The binder covers a largely nonpolar surface of a Rickettsia peptidase C51 domain-containing protein, made up of a helix near the N-terminus, part of a strand and the surrounding loops. The binder is a 68-residue, three-helix miniprotein. All structures and binding effects here are model predictions, and experiments might show something different.

Target sequence: MTHCSCFAYAASAALGLPNKSLLPHPESDKEFIPTLSNKQAEWLETDGIKNGWNFVKAGNRDDNFIQAQKFANQRYFVVSVYKNANPKRAGHIAVVVPSSKDIEKIKNEGPDTAQAGNINFSCSSLKKGFRNKKDAFKNNEIKFY

Starting binder, the first baseline: YPAIIQAAMRILREGIRESTDPAQRRLFRLMYDNLARIARASSDEERDRLFREHKDKIIDAMAAVGRQ

Here is the predicted structure of the unmutated complex.
């Protein structure tokens, strides 16, 4: 089973991000934990911004969605991440991908994302990718980097 | 080669094996093949060239998966 955190890490490595900018991931399968995406979110907001990552903040939720999609369309590596307030529960992470969808769709369903997860892969929108964490989407708890 | 690249390749190999979506499997194979070439590269200049050559293909493959 491919976890969302593992996919995000593998994508960062495959796209050639510098070692200091790679998302954290254990080198051994024995060290994997289901809450690793929470650690990736924590890393992004602390060490990530010191190592080449920039927090996307353009205004309200919809402005952040639009800006994240814009950066992905410029071919930057952009991730969407949710840190669960309960540290014993999993967060989530997905890669924002280029898309030609119009601004009204971006506001309604978020930018397009690619992710891997428990059920299946194949995610077309942020809203669909976070359907198991609907409160995070509604309450603007998803951050972009 | 660095453990970081080997860990990423192992993740992608498992993804290729487990995926039932052809677009996702193609994405994982692109990522894996690029990393395998990078692991065998003889210089930093060759590694940089390989990343540059494959970056757009990988991004496009991710976008194709996202449109599904």
């Amino acid at each position: 089973m491919t976890h969302c955190s593992c996919f995000a890490y593998a994508a960062s490595a495959a796209l050639g991000l510098p070692n200091k900018s790679l998302l954290p991931h254990p080198e051994s399968d024995k060290e994997f934990i289901p809450t690793l995406s929470n650690k990736q979110a924590e890393w992004l907001e602390t060490d990530g911004i010191k190592n080449g990552w920039n927090f996307v903040k353009a205004g309200n939720r919809d402005d952040n969605f639009i800006q994240a999609q814009k950066f992905a369309n410029q071919r930057y590596f952009v991730v969407s991440v949710y840190k669960n307030a309960n540290p014993k529960r999993a967060g989530h992470i997905a890669v924002v991908v280029p898309s030609s969808k119009d601004i009204e769709k971006i506001k309604n369903e978020g930018p397009d994302t690619a992710q891997a997860g428990n059920i299946n892969f194949s995610c077309s929108s942020l809203k669909k990718g976070f359907r198991n964490k609907k409160d995070a989407f509604k309450n603007n708890e998803i951050k972009f980097y | 080669y660095p453990a970081i690249i080997q860990a990423a390749m192992r993740i992608l190999r498992e993804g290729i094996r487990e995926s039932t979506d052809p677009a996702q499997r193609r994405l994982f194979r692109l990522m894996y093949d690029n990393l395998a070439r990078i692991a065998r590269a003889s210089s930093d200049e060759e590694r940089d060239r390989l990343f540059r050559e494959h970056k757009d293909k990988i991004i496009d493959a991710m976008a194709a998966v996202g449109r599904q």

The first candidate is I4M+F28Y+M31Q. Binder I4 packs on target Y9 and L22, binder F28 on target F7, and binder M31 on target F7, A11 and A14. Against the baseline, predicted binding is weaker. The tyrosine keeps its contact, but the methionine stops packing on target Y9 and the glutamine retains only target A14. A polar amide probably suits this nonpolar patch poorly, although no mutation is tested alone.

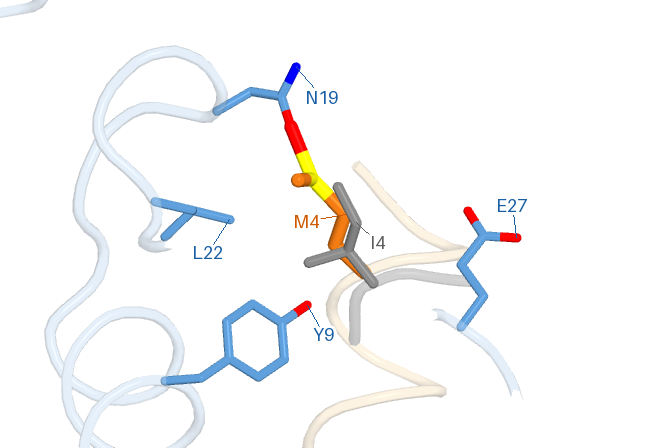
Binder I4M beside target Y9, N19, L22 and E27, with the old side chain gray, the new one orange and target residues blue. Dashes in these pictures mark polar contacts in a single prediction; some don't hold up in repeat predictions, and the text doesn't count them.

In A7R+V65M+G66A, the original alanine only grazes target Y9 and E27, the valine packs on target F121, and the glycine backbone hydrogen-bonds to target S124. The net result is improved predicted binding, and this becomes the baseline. Binder R7 lies along target Y9, H25, P26 and E27 and hydrogen-bonds to the H25 backbone, plausibly filling space that alanine leaves empty. Binder M65 contacts target A114 and S122, and binder A66 keeps the backbone bond.

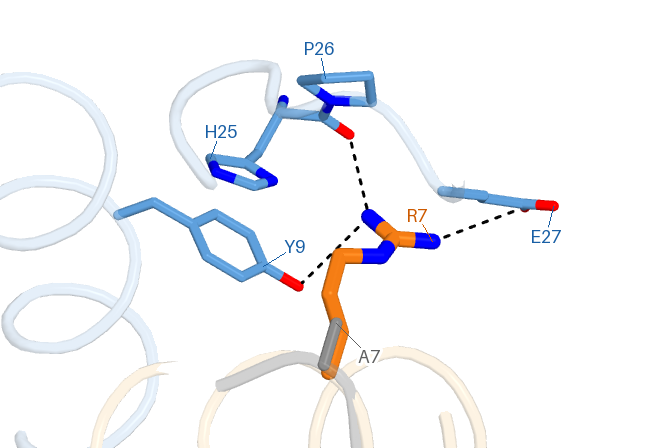
Binder A7R with target Y9, H25, P26 and E27.

R7F+I11R+M62I replaces that arginine, an isoleucine resting on target C6, Y9 and H25, and a methionine on target V95 and A114. With these mutations, the modelled complex appears much less stable. The binder shifts, the phenylalanine makes no hydrogen bond, and the new arginine hardly reaches the target. Putting a charge in place of a well-packed isoleucine is a likely cost.

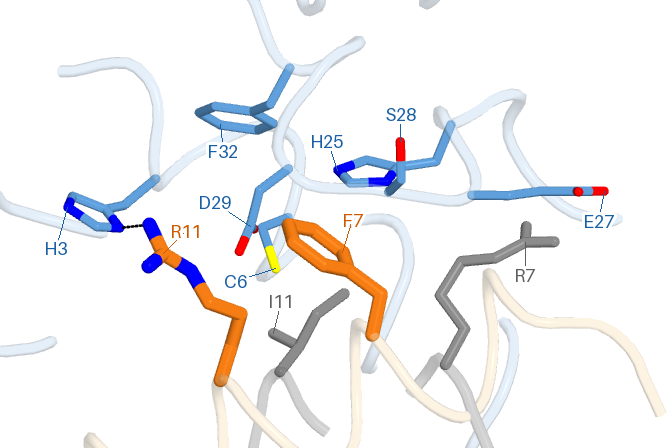
Binder R7F and I11R with target C6, H25, S28, D29 and F32.

R7L+E18R+L35I alters the same arginine, a glutamate hydrogen-bonded to the target M1 backbone, and a leucine on target A14. The predicted effect is to weaken binding greatly. Binder L7 packs on target Y9, H25, S28 and D29 but has no polar tip for a hydrogen bond, which may matter along this loop. Binder R18 makes only faint contact, while binder I35 touches target A13 and A14.

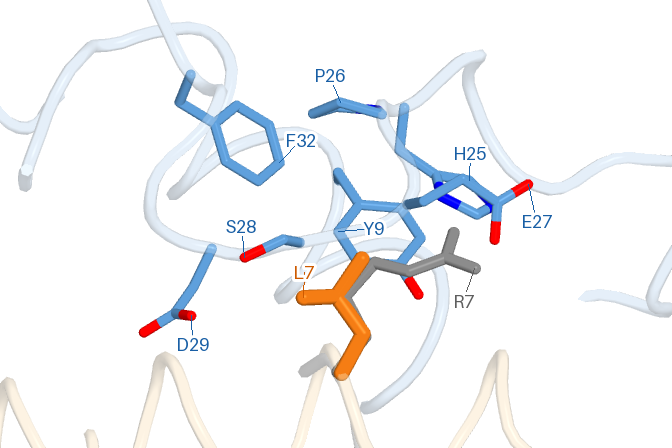
Binder R7L with target Y9, H25, S28 and D29.

Next is I4P+I38V+K55R+M65V. Binder I4 now packs on target N19 and L22, binder I38 has no steady contact, binder K55 brushes target L15 and R75, and binder M65 sits on target A114 and S122. The prediction places this candidate above the baseline, which it replaces. Binder R55 adds a hydrogen bond to the target R75 backbone. The proline keeps a backbone bond to target Y9 and may steady the start of the first helix. The restored valine barely meets the target, so the methionine contacts seem dispensable.

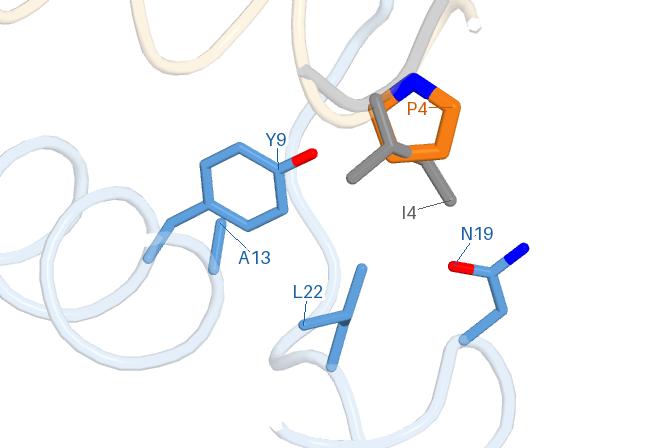
Binder I4P with target Y9, A13, N19 and L22.

P2L+F51H+M62L changes a proline with no steady contact, a phenylalanine on target A14, L15 and G16, and a methionine now on target F7 and V95. Introduced together, these mutations leave predicted affinity about the same, and they are not kept. Binder L62 preserves both contacts, as suits a similarly sized hydrophobic residue. Binder H51 touches only target G16, a loss perhaps offset by a new bond from binder R55 to the target L15 backbone.

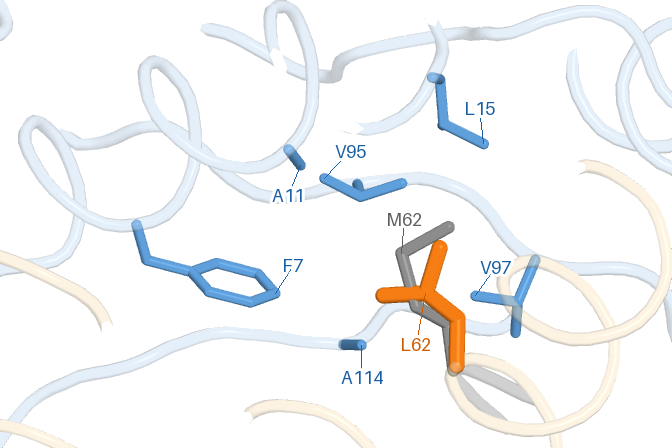
Binder M62L with target F7, V95 and A114.

R7Q+F51K+I59V involves the arginine along target H25 to E27, the phenylalanine on target A14 to G16, and an isoleucine on target R75 and P98. Relative to the baseline, computed binding is far weaker. The glutamine hydrogen-bonds to target D29 but packs only on H25, the lysine touches only target G16, and the valine keeps both partners. Histidine at binder position 51 is tolerated with the same reduced contact, so the lost arginine or the added lysine charge is the likelier cause.

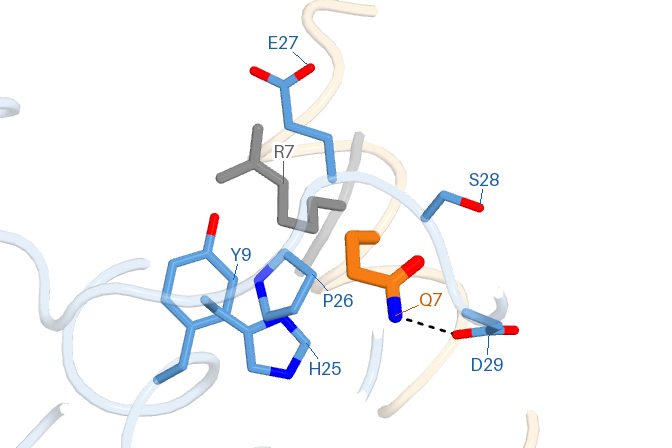
Binder R7Q with target Y9, H25, P26, E27 and D29.

E18G+S19T+D21N+Q24E changes the glutamate bonded to target M1, a serine without steady contact, and two residues that skim target Q115, A116, F121 and S122. On balance, predicted binding is essentially unaffected, and the baseline stays. The glycine loses the bond, and the others remain marginal or out of contact. The link to the target's N-terminus therefore appears to contribute little.

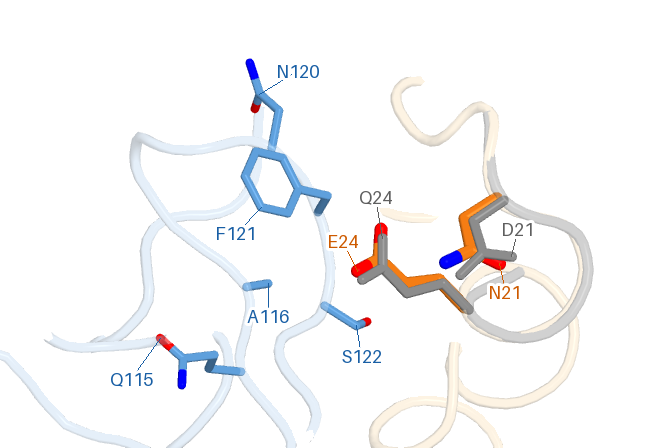
Binder Q24E and D21N with target Q115, A116, F121 and S122.

In R55M+I58E+D60Y, the original arginine bonds to the target R75 backbone, the isoleucine packs on target A14 and L15, and the aspartate forms a salt bridge with target R75. The complex carrying these mutations is modelled as far less stable. The methionine packs on target L15 and R75 to F77, and the tyrosine on target P98, but both polar links disappear. The glutamate also brings a charge against target L15, which probably adds to the cost.

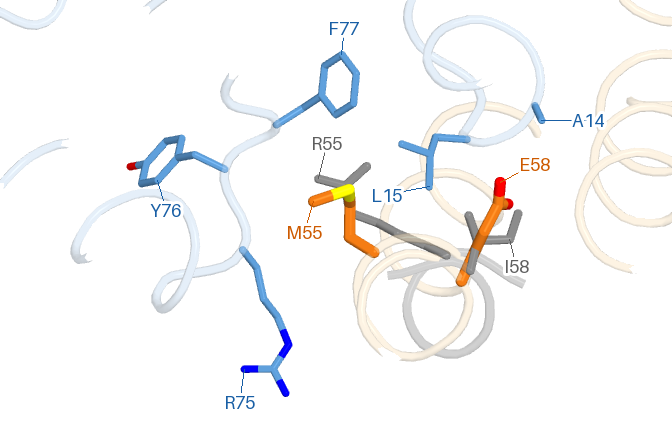
Binder R55M and I58E with target A14, L15, R75, Y76 and F77.

E18D+L35F+V65A replaces residues that respectively bond to target M1, pack on target A14 and graze target S122. These mutations are expected to weaken binding sharply. The aspartate loses the bond, the phenylalanine covers target A13 and A14, and the alanine meets target F121 and C123. Since the bond is lost harmlessly with glycine, a more plausible cause is a ring too bulky for the target helix.

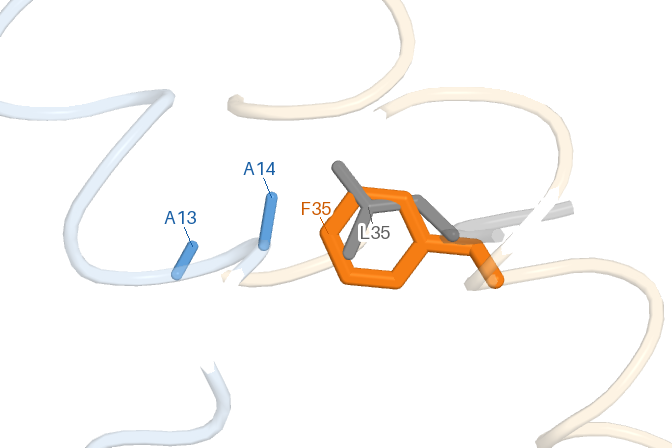
Binder L35F with target A13 and A14.

P4H+D21Q+F51V+A66I changes the proline on target L22, the aspartate near target S122, the phenylalanine on target A14 to G16, and the alanine bonded to target S124. The prediction puts it well below the baseline. The histidine adds target N19, the glutamine has no steady contact, and the valine keeps only target G16. Binder I66 presses on target V97, D112 and C123 and loses the backbone bond, suggesting that its bulk holds the two backbones apart.

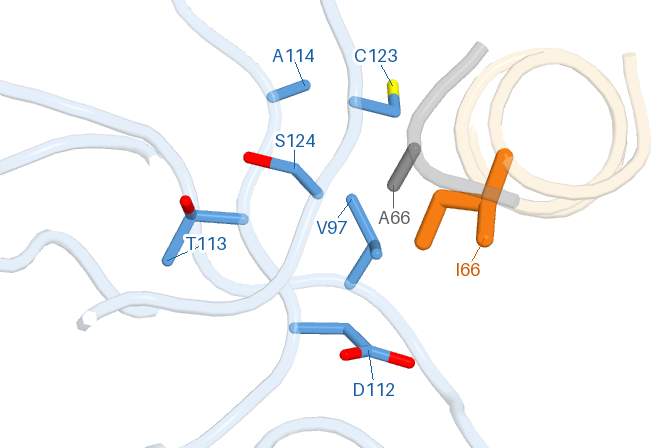
Binder A66I with target V97, D112, C123 and S124.

Q24R+F51W+I59L replaces a glutamine at the fringe of target Q115, A116 and F121, the same phenylalanine, and the isoleucine on target R75 and P98. With these in the binder, predicted affinity is severely compromised. The arginine and tryptophan gain hydrogen bonds to the backbones of target F121 and A14, respectively. However, the leucine trades target P98 for L15, and binder D56 loses its backbone bond to target R75. The third helix may sit less well, but the contacts do not explain so large a drop.

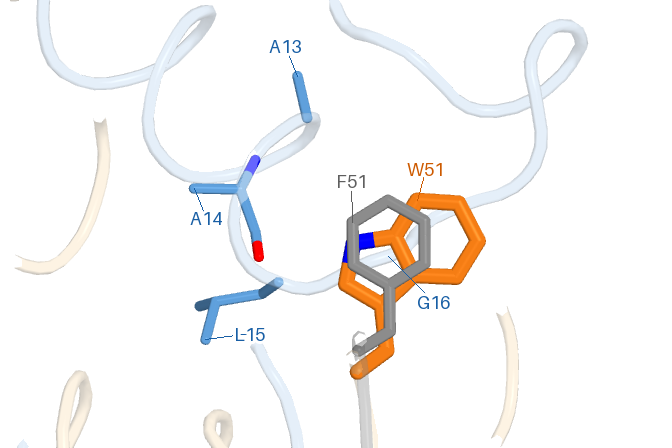
Binder F51W with target A13, A14, L15 and G16.

In S19I+L35W+D56I, the original serine has no steady contact, the leucine rests on target A14, and the aspartate holds target R75 by a salt bridge and a backbone bond. Compared with the baseline, predicted binding is much weaker. The model finds no reliable placement for the binder, so new contacts cannot be assigned. Crowding by tryptophan and removal of the acidic partner of target R75 are both possible causes.

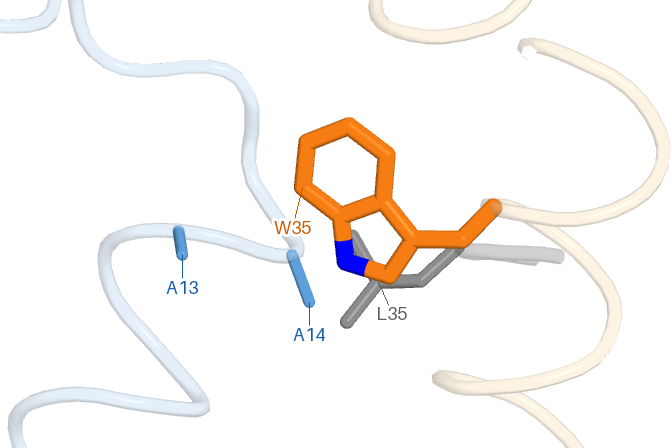
Binder L35W with target A13 and A14.

R7A+D21L+F51W+A66E alters binder side chains facing target H25 to E27, S122, A14 to G16, and S124, respectively. The overall result is far poorer predicted binding. The alanine, leucine and glutamate scarcely touch the target, and the tryptophan packs on target L15 and G16. Losing the arginine contacts and the bond to target S124 probably strips support from both ends of the binder.

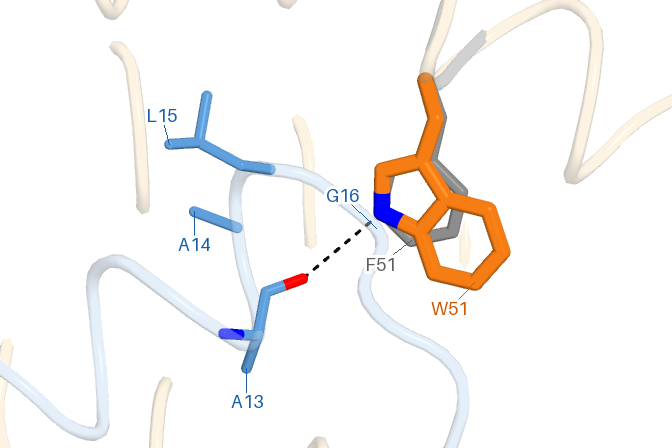
Binder F51W with target A13, A14, L15 and G16.

A8T+E18K+N34D changes an alanine on target A10, the glutamate bonded to target M1, and an asparagine bonded to the target A14 backbone. Carrying these, the computed complex appears less stable. The threonine gains a hydrogen bond to target Y9, but neither the lysine nor the aspartate makes steady contact. Aspartate cannot donate a hydrogen bond to a backbone carbonyl as asparagine can, which may account for some of the loss.

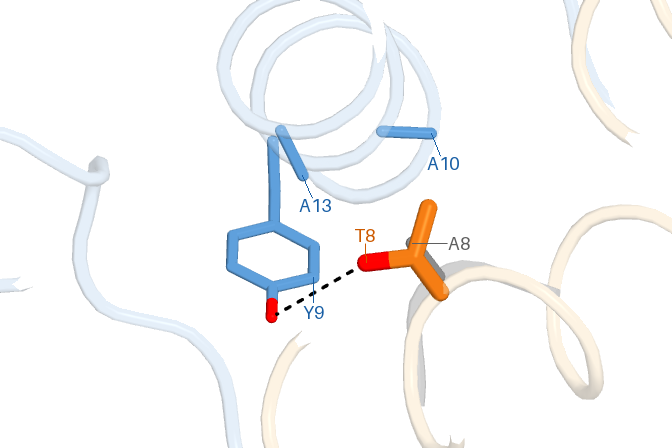
Binder A8T with target Y9, A10 and A13.

A8D+E18W+Q24Y+A66T replaces the alanine on target A10, the glutamate at target M1, the glutamine near target Q115, and the alanine at target S124. Their predicted effect is a large loss of binding. All make new contacts: the aspartate with target Y9 and A13, the tryptophan with H3, the tyrosine with F7, Q115 and F121, and the threonine with V97, T113 and A114. Yet the bond to target S124 goes, as do the contacts of binder P4, suggesting that larger side chains displace both ends.

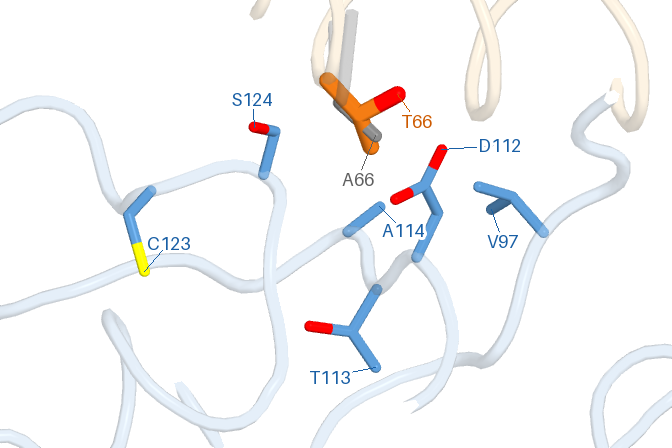
Binder A66T with target V97, T113, A114 and S124.

P4I+I11L+Q24T changes the proline on target L22, the isoleucine on target C6, Y9 and H25, and the peripheral glutamine. The model places it below the baseline. Binder I4 adds packing on target Y9, binder L11 keeps the same partners, and binder T24 packs on target F121. Binder R10 and E14 lose bonds to the target backbone, perhaps through a small helix adjustment, but the contacts offer no clear explanation.

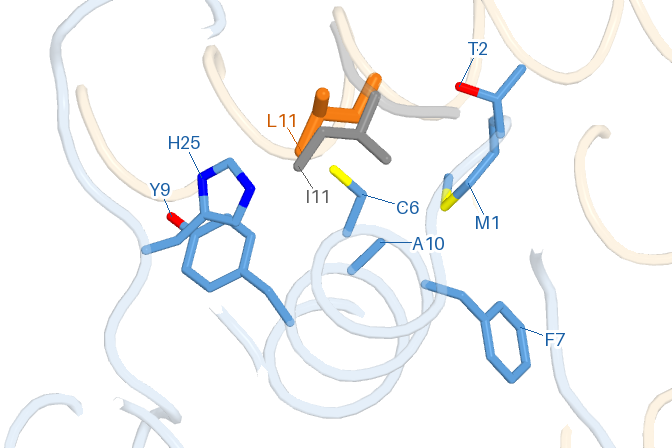
Binder I11L with target C6, Y9 and H25.

In Y1D+S19T+D21Q, the original tyrosine and serine have no steady contact, and the aspartate grazes target S122. Introduced into the binder, these mutations improve predicted affinity and are kept. Binder Q21 hydrogen-bonds to target S122, although it makes no such bond in the earlier candidate containing it. Binder D1 brushes target N19, binder T19 stays out of contact, and binder R7 loses its bond to the target H25 backbone. The longer reach of glutamine may help, but the gain cannot be assigned to one mutation.

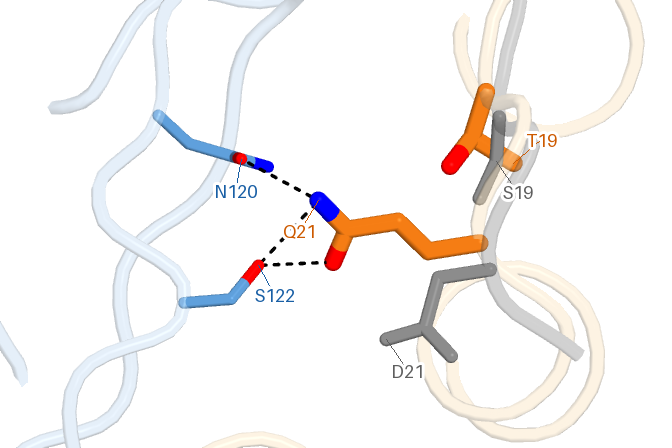
Binder D21Q and S19T with target N120 and S122.

This candidate is the best overall, with a confidently modelled interface and far stronger predicted binding than the start. It carries Y1D+I4P+A7R+S19T+D21Q+I38V+K55R+G66A, and its R7 hydrogen-bonds to target Y9 and the P26 backbone.

Final binder: DPAPIQRAMRILREGIRETTQPAQRRLFRLMYDNLARVARASSDEERDRLFREHRDKIIDAMAAVARQ

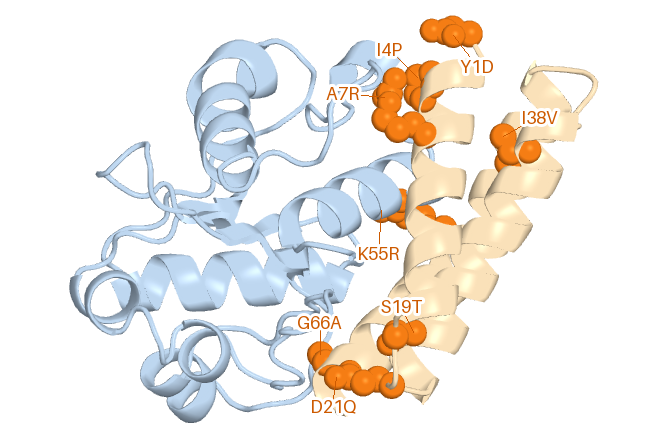
The final complex, with the target pale blue, the binder pale orange and side chains that differ from the start as orange spheres.

The predictions favor a hydrophobic center framed by polar links, though mutations are always grouped and each preference is an inference. Binder I11, L27, F28, M31, L35, F51 and I58 cover the target's N-terminal helix and its neighbors. Binder I59, A63 and methionine or leucine at 62 meet target V95, V97 and P98. Around them, the favored binder residues are proline at 4, arginine at 7 along the target H25 loop, asparagine at 34 for the target A14 backbone, and R55, D56 and D60 around target R75. Binder position 66 does best small, preserving the backbone bond to target S124, and glutamine at 21 can reach target S122.

The predictions disfavor replacing binder R7, placing charges at binder positions 11 or 58, putting aromatic rings at 35, enlarging 8 or 66, and removing the acids beside target R75. Binder positions 18, 19 and 24 accept some changes, but additional contacts alone do not reliably improve predicted binding.